# Substitutions in a minibinder against a bacterial S4 domain-containing protein

The target was a bacterial RNA-binding S4 domain-containing protein.

Target sequence: MTELKEIFINTETINLDQFLKWSGIFSTGGEAKIAITEGNVKVNGEIETKRSRKLKVSDMVEVNGNRLLVNRR

Starting minibinder: SEEEREEAEMARFLANSAVEYAEPPEDAEHLLDSFEGMSPRQRIIYFEIVRDHLRRHGLDRMPEFGRALREMEATVRAIEAAQ

All structures and outcomes here were computed, and none reflects a measured affinity.

## Met10→Trp

Met10, in the binder's first helix, lay against target Ile9, Asn10 and Trp22. With tryptophan in its place, the candidate came out behind the starting baseline in the prediction. It had no reliable docking pose, perhaps because a broad, rigid indole could not fit a space that suited a flexible methionine.

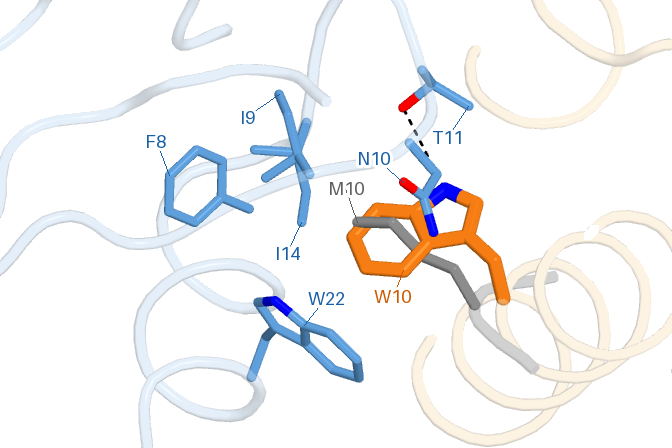
Met10→Trp beside target Ile9, Asn10 and Trp22, with the old side chain gray, the new one orange and target residues blue. Throughout, dashed lines are the polar contacts of just the one model drawn; the discussion ignores those that don't recur across predictions.

## Val19→Ala

Val19, also in the binder's first helix, had no persistent contact with the target. Trimming it to alanine was predicted to destabilize the complex, and the binding mode became uncertain. Interface contacts did not explain this, although the valine may have supported the binder's own fold.

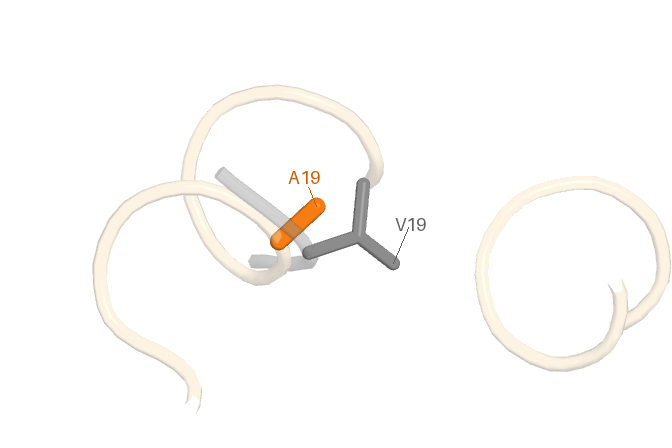
Val19→Ala, with no target residue near enough to be drawn.

## Met10→Leu

The next candidate put leucine in place of the methionine that touched target Ile9, Asn10 and Trp22. It was expected to reduce affinity, and no dependable pose emerged. Leucine is similarly hydrophobic but shorter and branched, so shape probably mattered at this site.

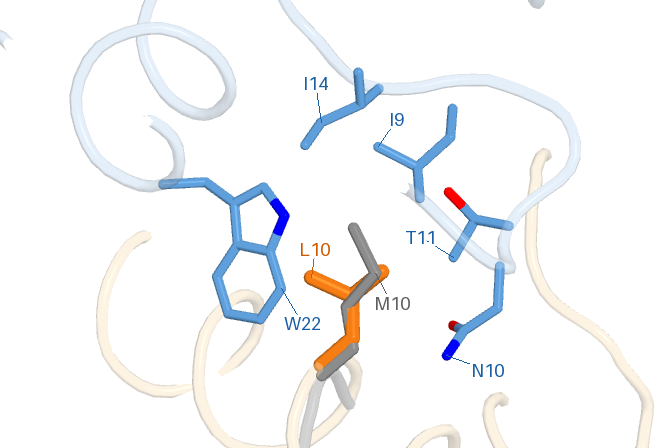
Met10→Leu with target Ile9, Asn10, Thr11 and Trp22.

## Gln42→Asn

From the binder's third helix, Gln42 hydrogen-bonded to target Asn10. Shortening it to asparagine was predicted to destabilize the complex severely, and the binder could not be placed with confidence. The amide was retained, but with one methylene fewer it may have fallen short of its partner.

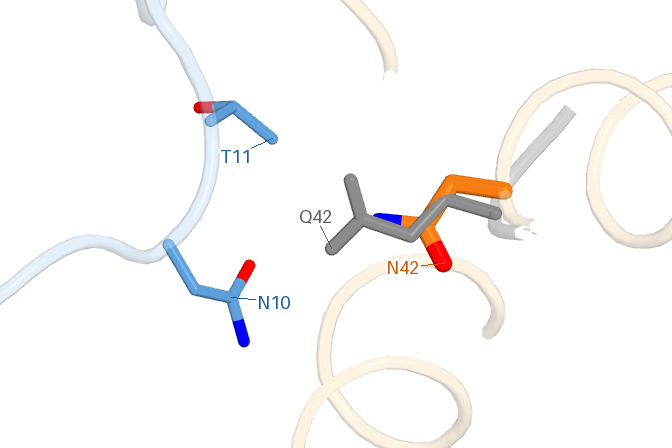
Gln42→Asn near target Asn10 and Thr11.

## Ser17→Asp

Ser17, in the binder's first helix, only grazed target Gln18 and Lys21. An aspartate here came out level with the baseline in the prediction and was not adopted.

The carboxylate hydrogen-bonded to Gln18 and formed a salt bridge with Lys21. Elsewhere, binder Asp33 gained a salt bridge to target Lys54, while binder Glu23 lost its own with target Lys33. These gains may have been offset by that loss and by the cost of desolvating a charge.

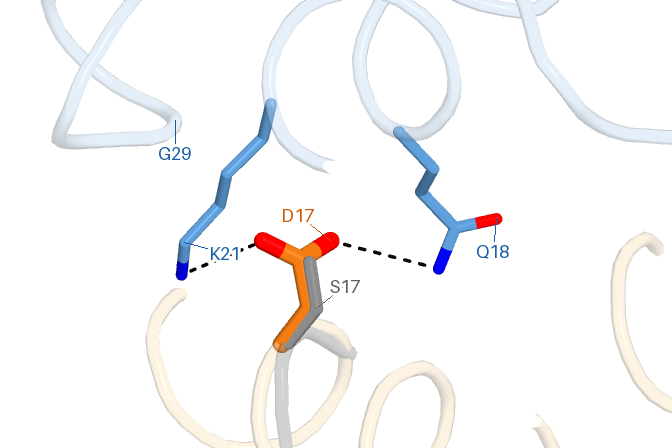
Ser17→Asp with target Gln18, Lys21 and Gly29.

## Glu7→Ala and Tyr21→Met

Both positions belonged to the binder's first helix. Glu7 brushed target Asn10, while Tyr21 rested on target Thr28 and Gly29 and hydrogen-bonded to the Gly29 backbone. Together, the substitutions were expected to reduce affinity.

Ala7 still brushed Asn10, Met21 packed against target Asp17, Gln18 and Gly29, and binder Asp33 gained a backbone hydrogen bond to target Lys54. Methionine may have been a poor match for such polar surroundings, but neither substitution was isolated.

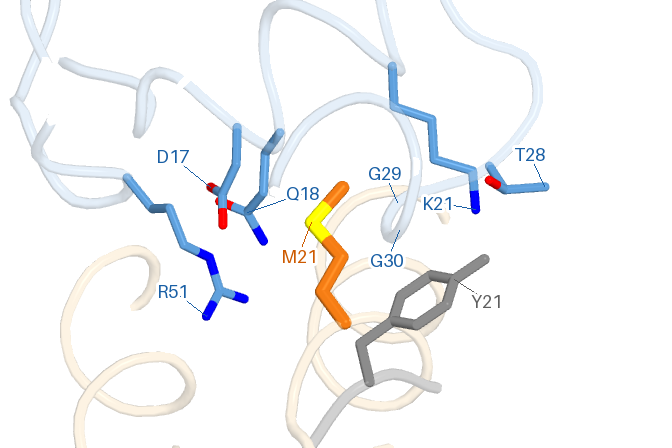
Tyr21→Met among target Asp17, Gln18, Thr28 and Gly29.

## Glu7→Gln and Gly37→His

This candidate changed Glu7, at the fringe of target Asn10, along with Gly37 of the binder's second helix, which made a main-chain hydrogen bond with target Glu12. The pair came out behind in the prediction, without a trustworthy pose. Histidine could have crowded the close approach of the backbones, though this candidate alone could not apportion the effect.

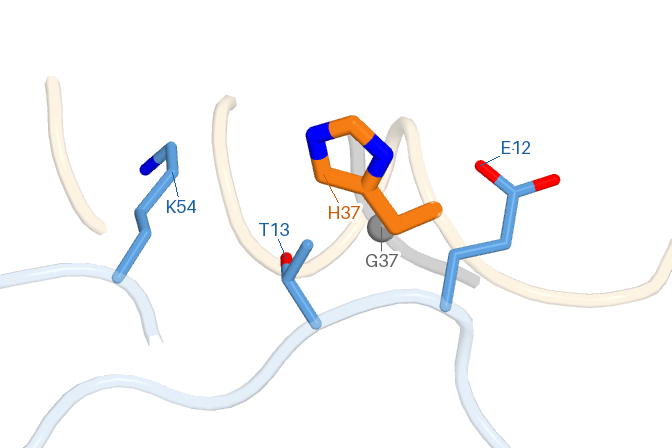
Gly37→His near target Glu12, Thr13 and Lys54.

## Ser34→Gln

Ser34, in the binder's second helix, hydrogen-bonded to target Gln18. Lengthening it to glutamine was predicted to stabilize the complex greatly, and this candidate replaced the starting design as the baseline.

Gln34 hydrogen-bonded to the backbone of target Thr13 and Asn15 and packed against Ile14 between them. Binder His30 gained a backbone hydrogen bond to Asn15, Gly37 a main-chain bond with Thr13, and Ser17 a hydrogen bond to Gln18, although Tyr21 lost its bond to target Gly29. An amide can both donate and accept hydrogen bonds, which suits the exposed peptide groups of a loop. Glutamine apparently had the reach to exploit this and seat the helix more snugly.

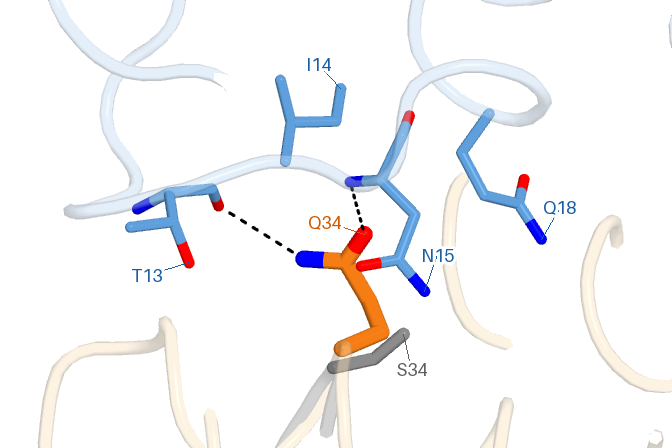
Ser34→Gln with target Thr13, Ile14, Asn15 and Gln18.

## Gly37→Ser

In the new baseline, binder Gly37 made main-chain hydrogen bonds with target Glu12 and Thr13. Serine at this position was expected to reduce affinity.

Ser37 kept the bond to Glu12, packed on Thr13 and hydrogen-bonded to its backbone. However, binder Gln34 no longer packed on Ile14, and the bonds from binder Ser17 to Gln18 and His30 to Asn15 disappeared. Even a small side chain seemed to disturb the fit of the helix against the loop.

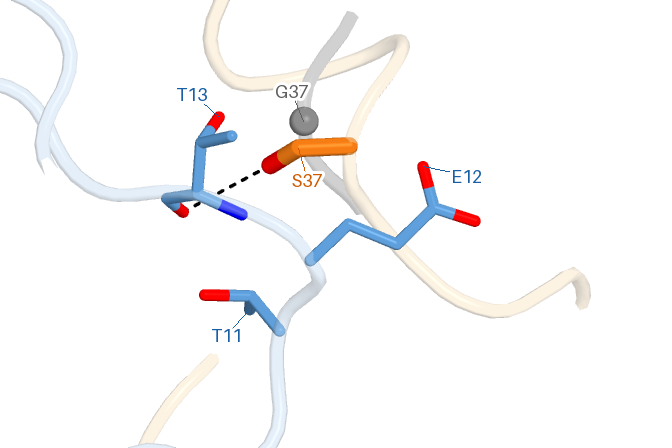
Gly37→Ser beside target Thr11, Glu12 and Thr13.

## Glu7→Gln

Binder Glu7, which now packed against target Asn10, was changed to glutamine on its own. Predicted affinity was essentially unchanged, and the baseline stood. Gln7 made the same contact, so the charge appeared dispensable. This pointed to histidine as the likelier liability in the earlier pair, although that pair had been tested on a different baseline.

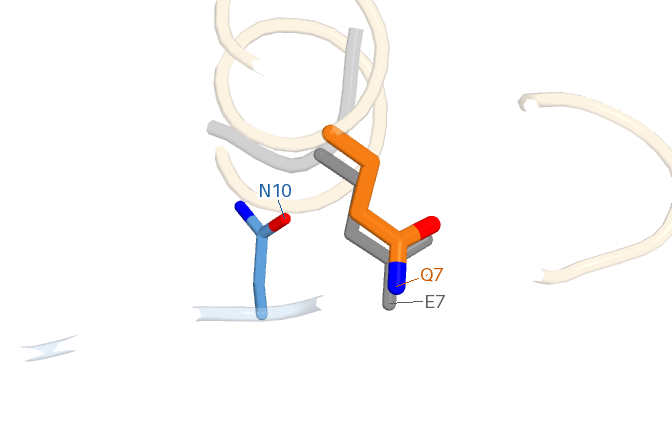
Glu7→Gln next to target Asn10.

## Gln34→Thr

Binder Gln34 spanned the backbone of target Thr13 and Asn15 and lay against Ile14. The threonine candidate came out far behind in the prediction.

Thr34 hydrogen-bonded to Asn15 and Gln18 but no longer engaged Thr13 or Ile14. Binder Ser17 and His30 lost their bonds to Gln18 and Asn15, and Glu7 lost its packing on Asn10. Like the original serine, threonine was polar but probably too short to span the loop.

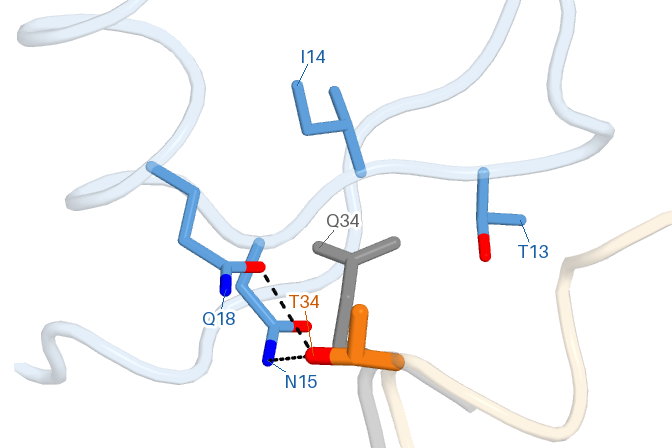
Gln34→Thr with target Thr13, Ile14, Asn15 and Gln18.

## Phe13→Ser and Glu20→Leu

Along the binder's first helix, Phe13 covered target Lys21 and Trp22, and Glu20 formed a salt bridge with the same lysine. Replacing both was predicted to destabilize the complex markedly.

Ser13 touched only Trp22, and Leu20 made no lasting contact. Packing also lapsed between binder Glu7 and target Asn10, and between binder His30 and target Arg51. Lys21 had lost both an aromatic neighbor and a countercharge, and either loss could have driven the result.

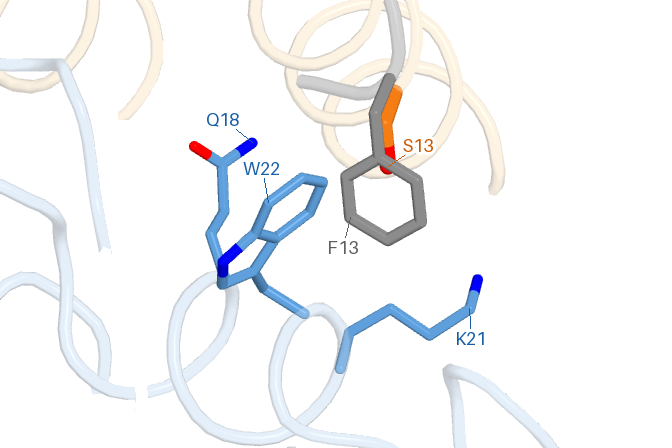
Phe13→Ser near target Gln18, Lys21 and Trp22.

## Glu9→Arg and Pro24→Glu

Neither Glu9, in the binder's first helix, nor Pro24, in the loop after it, touched the target consistently. The double substitution was expected to enhance affinity, and both changes entered the baseline.

The new side chains also stayed clear of the target, and the only added contact was binder Met38 packing on target Thr11. An indirect effect on the binder's conformation was possible, but the contacts offered little explanation and neither substitution could be credited alone.

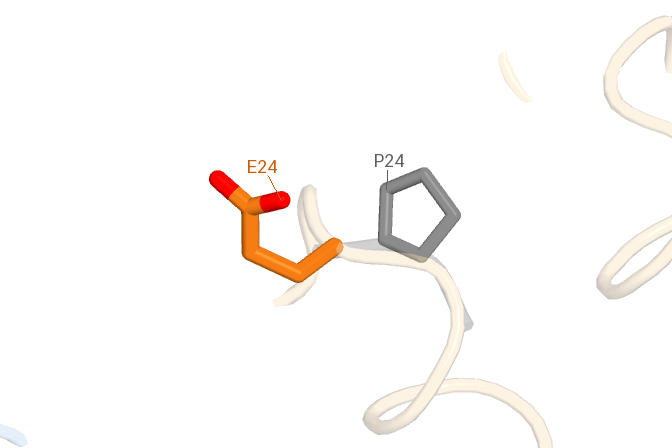
Pro24→Glu, with no target residue within drawing distance.

## Leu14→Lys and Tyr21→Lys

Binder Leu14 packed against target Ile14 and Gln18 and made a backbone hydrogen bond to the latter, while binder Tyr21 rested on target Gly29. Lysine at both positions was expected to reduce affinity sharply, and no convincing pose was found.

One lysine would have brought a charge into a hydrophobic contact, and the other would have stood near the target's own Lys21. Both were plausible penalties, and they were not tested separately.

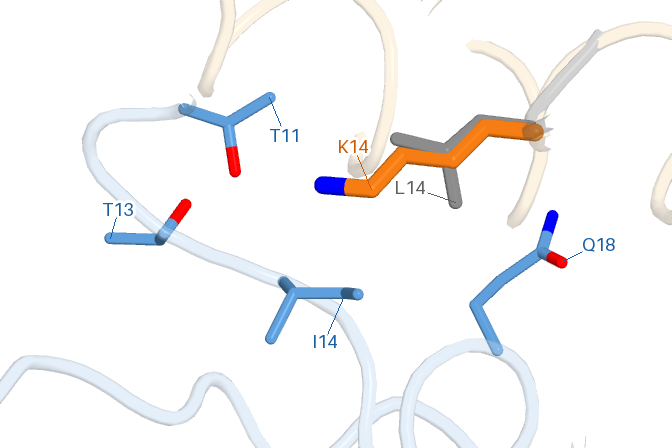
Leu14→Lys, overlaid on the baseline pose, with target Thr11, Thr13, Ile14 and Gln18.

## Gly37→Ser with Arg9 and Glu24 present

Serine was tried again at binder Gly37, which still paired with the main chain of target Glu12 and Thr13. This time the candidate fell far behind in the prediction.

Ser37 made the same local contacts as before, but binder Met38 lost its packing on Thr11 and Leu14 its backbone bond to Gln18. On both baselines, then, a side chain here cost contacts elsewhere, suggesting that glycine's small size was what the site needed.

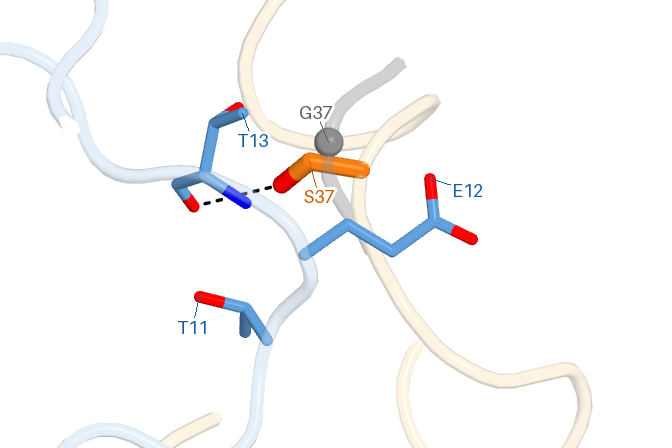
Gly37→Ser with target Thr11, Glu12 and Thr13.

## Tyr21→Asp

Binder Tyr21, whose ring lay on target Gly29, was next exchanged for aspartate. The substitution was predicted to stabilize the complex and was carried into the baseline.

Asp21 formed a salt bridge with target Lys21, though it also sat close to the like-charged target Asp17. Binder His30 gained packing on Asn15 and Asp17 and a hydrogen bond to Asp17, while giving up its bond to Arg51. Binder Leu14 lost its backbone bond to Gln18, and Ser17 its packing on Lys21. The salt bridge and the resettled histidine presumably outweighed these costs. A preference for negative charge would also fit the earlier methionine and lysine candidates, though each carried a second substitution.

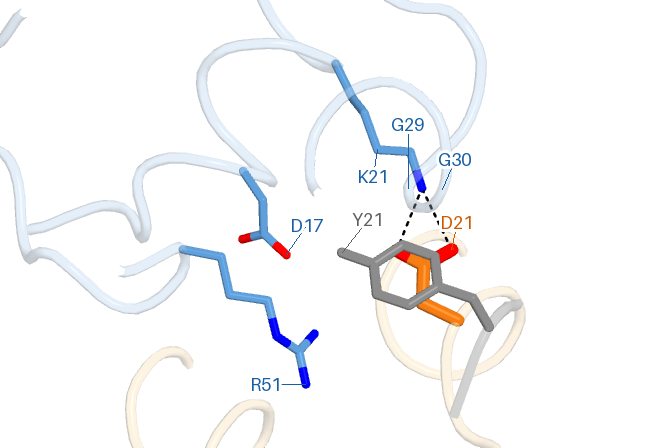
Tyr21→Asp among target Asp17, Lys21, Gly29 and Arg51.

## Glu7→Ser

Serine was substituted for binder Glu7, which packed on target Asn10. The prediction showed no appreciable change, and glutamate was retained. Ser7 scarcely reached Asn10, so that packing probably contributed little, in keeping with the neutral result for glutamine.

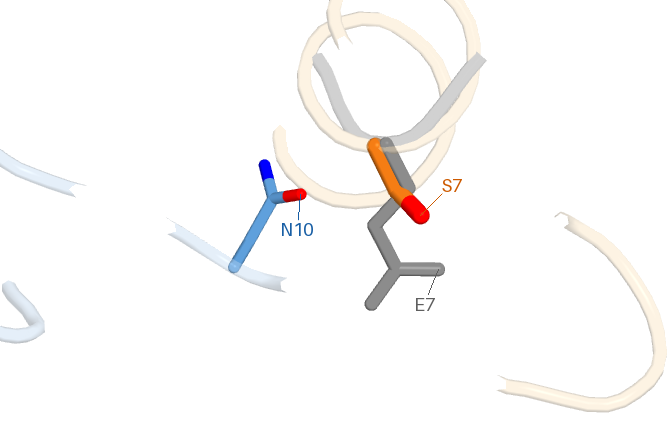
Glu7→Ser beside target Asn10.

## Met10→Gln

Binder Met10, by now in contact with target Ile9, Asn10, Thr11 and Trp22, was replaced with glutamine. This candidate came out behind in the prediction.

Gln10 still packed on Ile9, Asn10 and Trp22 and hydrogen-bonded to the backbone of Asn10 and Thr11, but binder Gln42 lost its bond to Asn10. Taken with tryptophan and leucine, this suggested that the site preferred a side chain both slender and nonpolar.

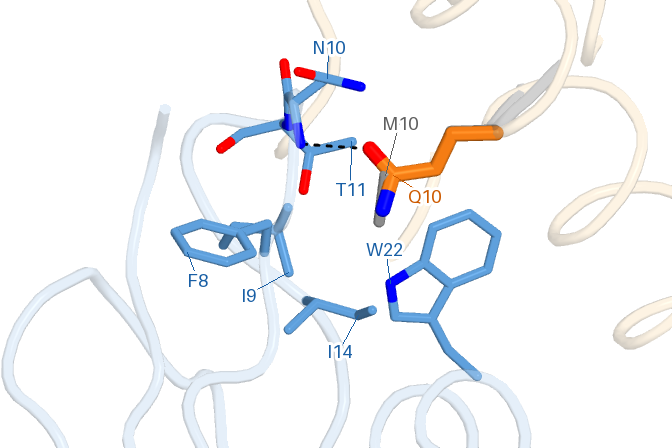
Met10→Gln with target Ile9, Asn10, Thr11 and Trp22.

## The final design and what the predictions favored

The best design carried Glu9→Arg, Tyr21→Asp, Pro24→Glu and Ser34→Gln. It came out far ahead of the start in the prediction, with a confidently modelled interface.

Final sequence: SEEEREEARMARFLANSAVEDAEEPEDAEHLLDQFEGMSPRQRIIYFEIVRDHLRRHGLDRMPEFGRALREMEATVRAIEAAQ

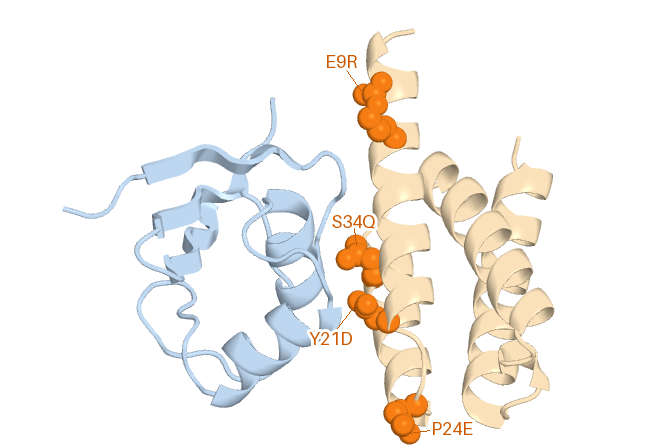
The whole final complex, with the target pale blue, the binder pale orange and side chains that differ from the start shown as orange spheres.

The predictions favored a close fit along the target loop from Asn10 to Asn15. That meant a long amide at binder position 34 to reach the loop's backbone, glycine at 37 to let the main chains meet, and glutamine at 42 to reach Asn10. Binder His30 extended this surface to target Asp17, Arg51 and Ser52.

Against target Ile9 and Trp22, methionine was preferred at binder position 10. Binder Phe13 and Leu14 supplied neighboring hydrophobic contacts, though they were changed only in paired substitutions. Acidic residues complemented the target's basic ones, with binder Glu20 and Asp21 at Lys21, Glu26 at Lys33 and Arg51, and Asp27 at Arg51. An extra aspartate at binder position 17 brought no predicted gain, and position 7 tolerated glutamine or serine.

The predictions argued against shortening binder residue 34 or 42, adding a side chain at 37, making residue 10 bulky, branched or polar, putting lysines at both 14 and 21, and trimming Val19. New hydrogen bonds were not enough in themselves, since several came with lost contacts elsewhere and a lower predicted affinity.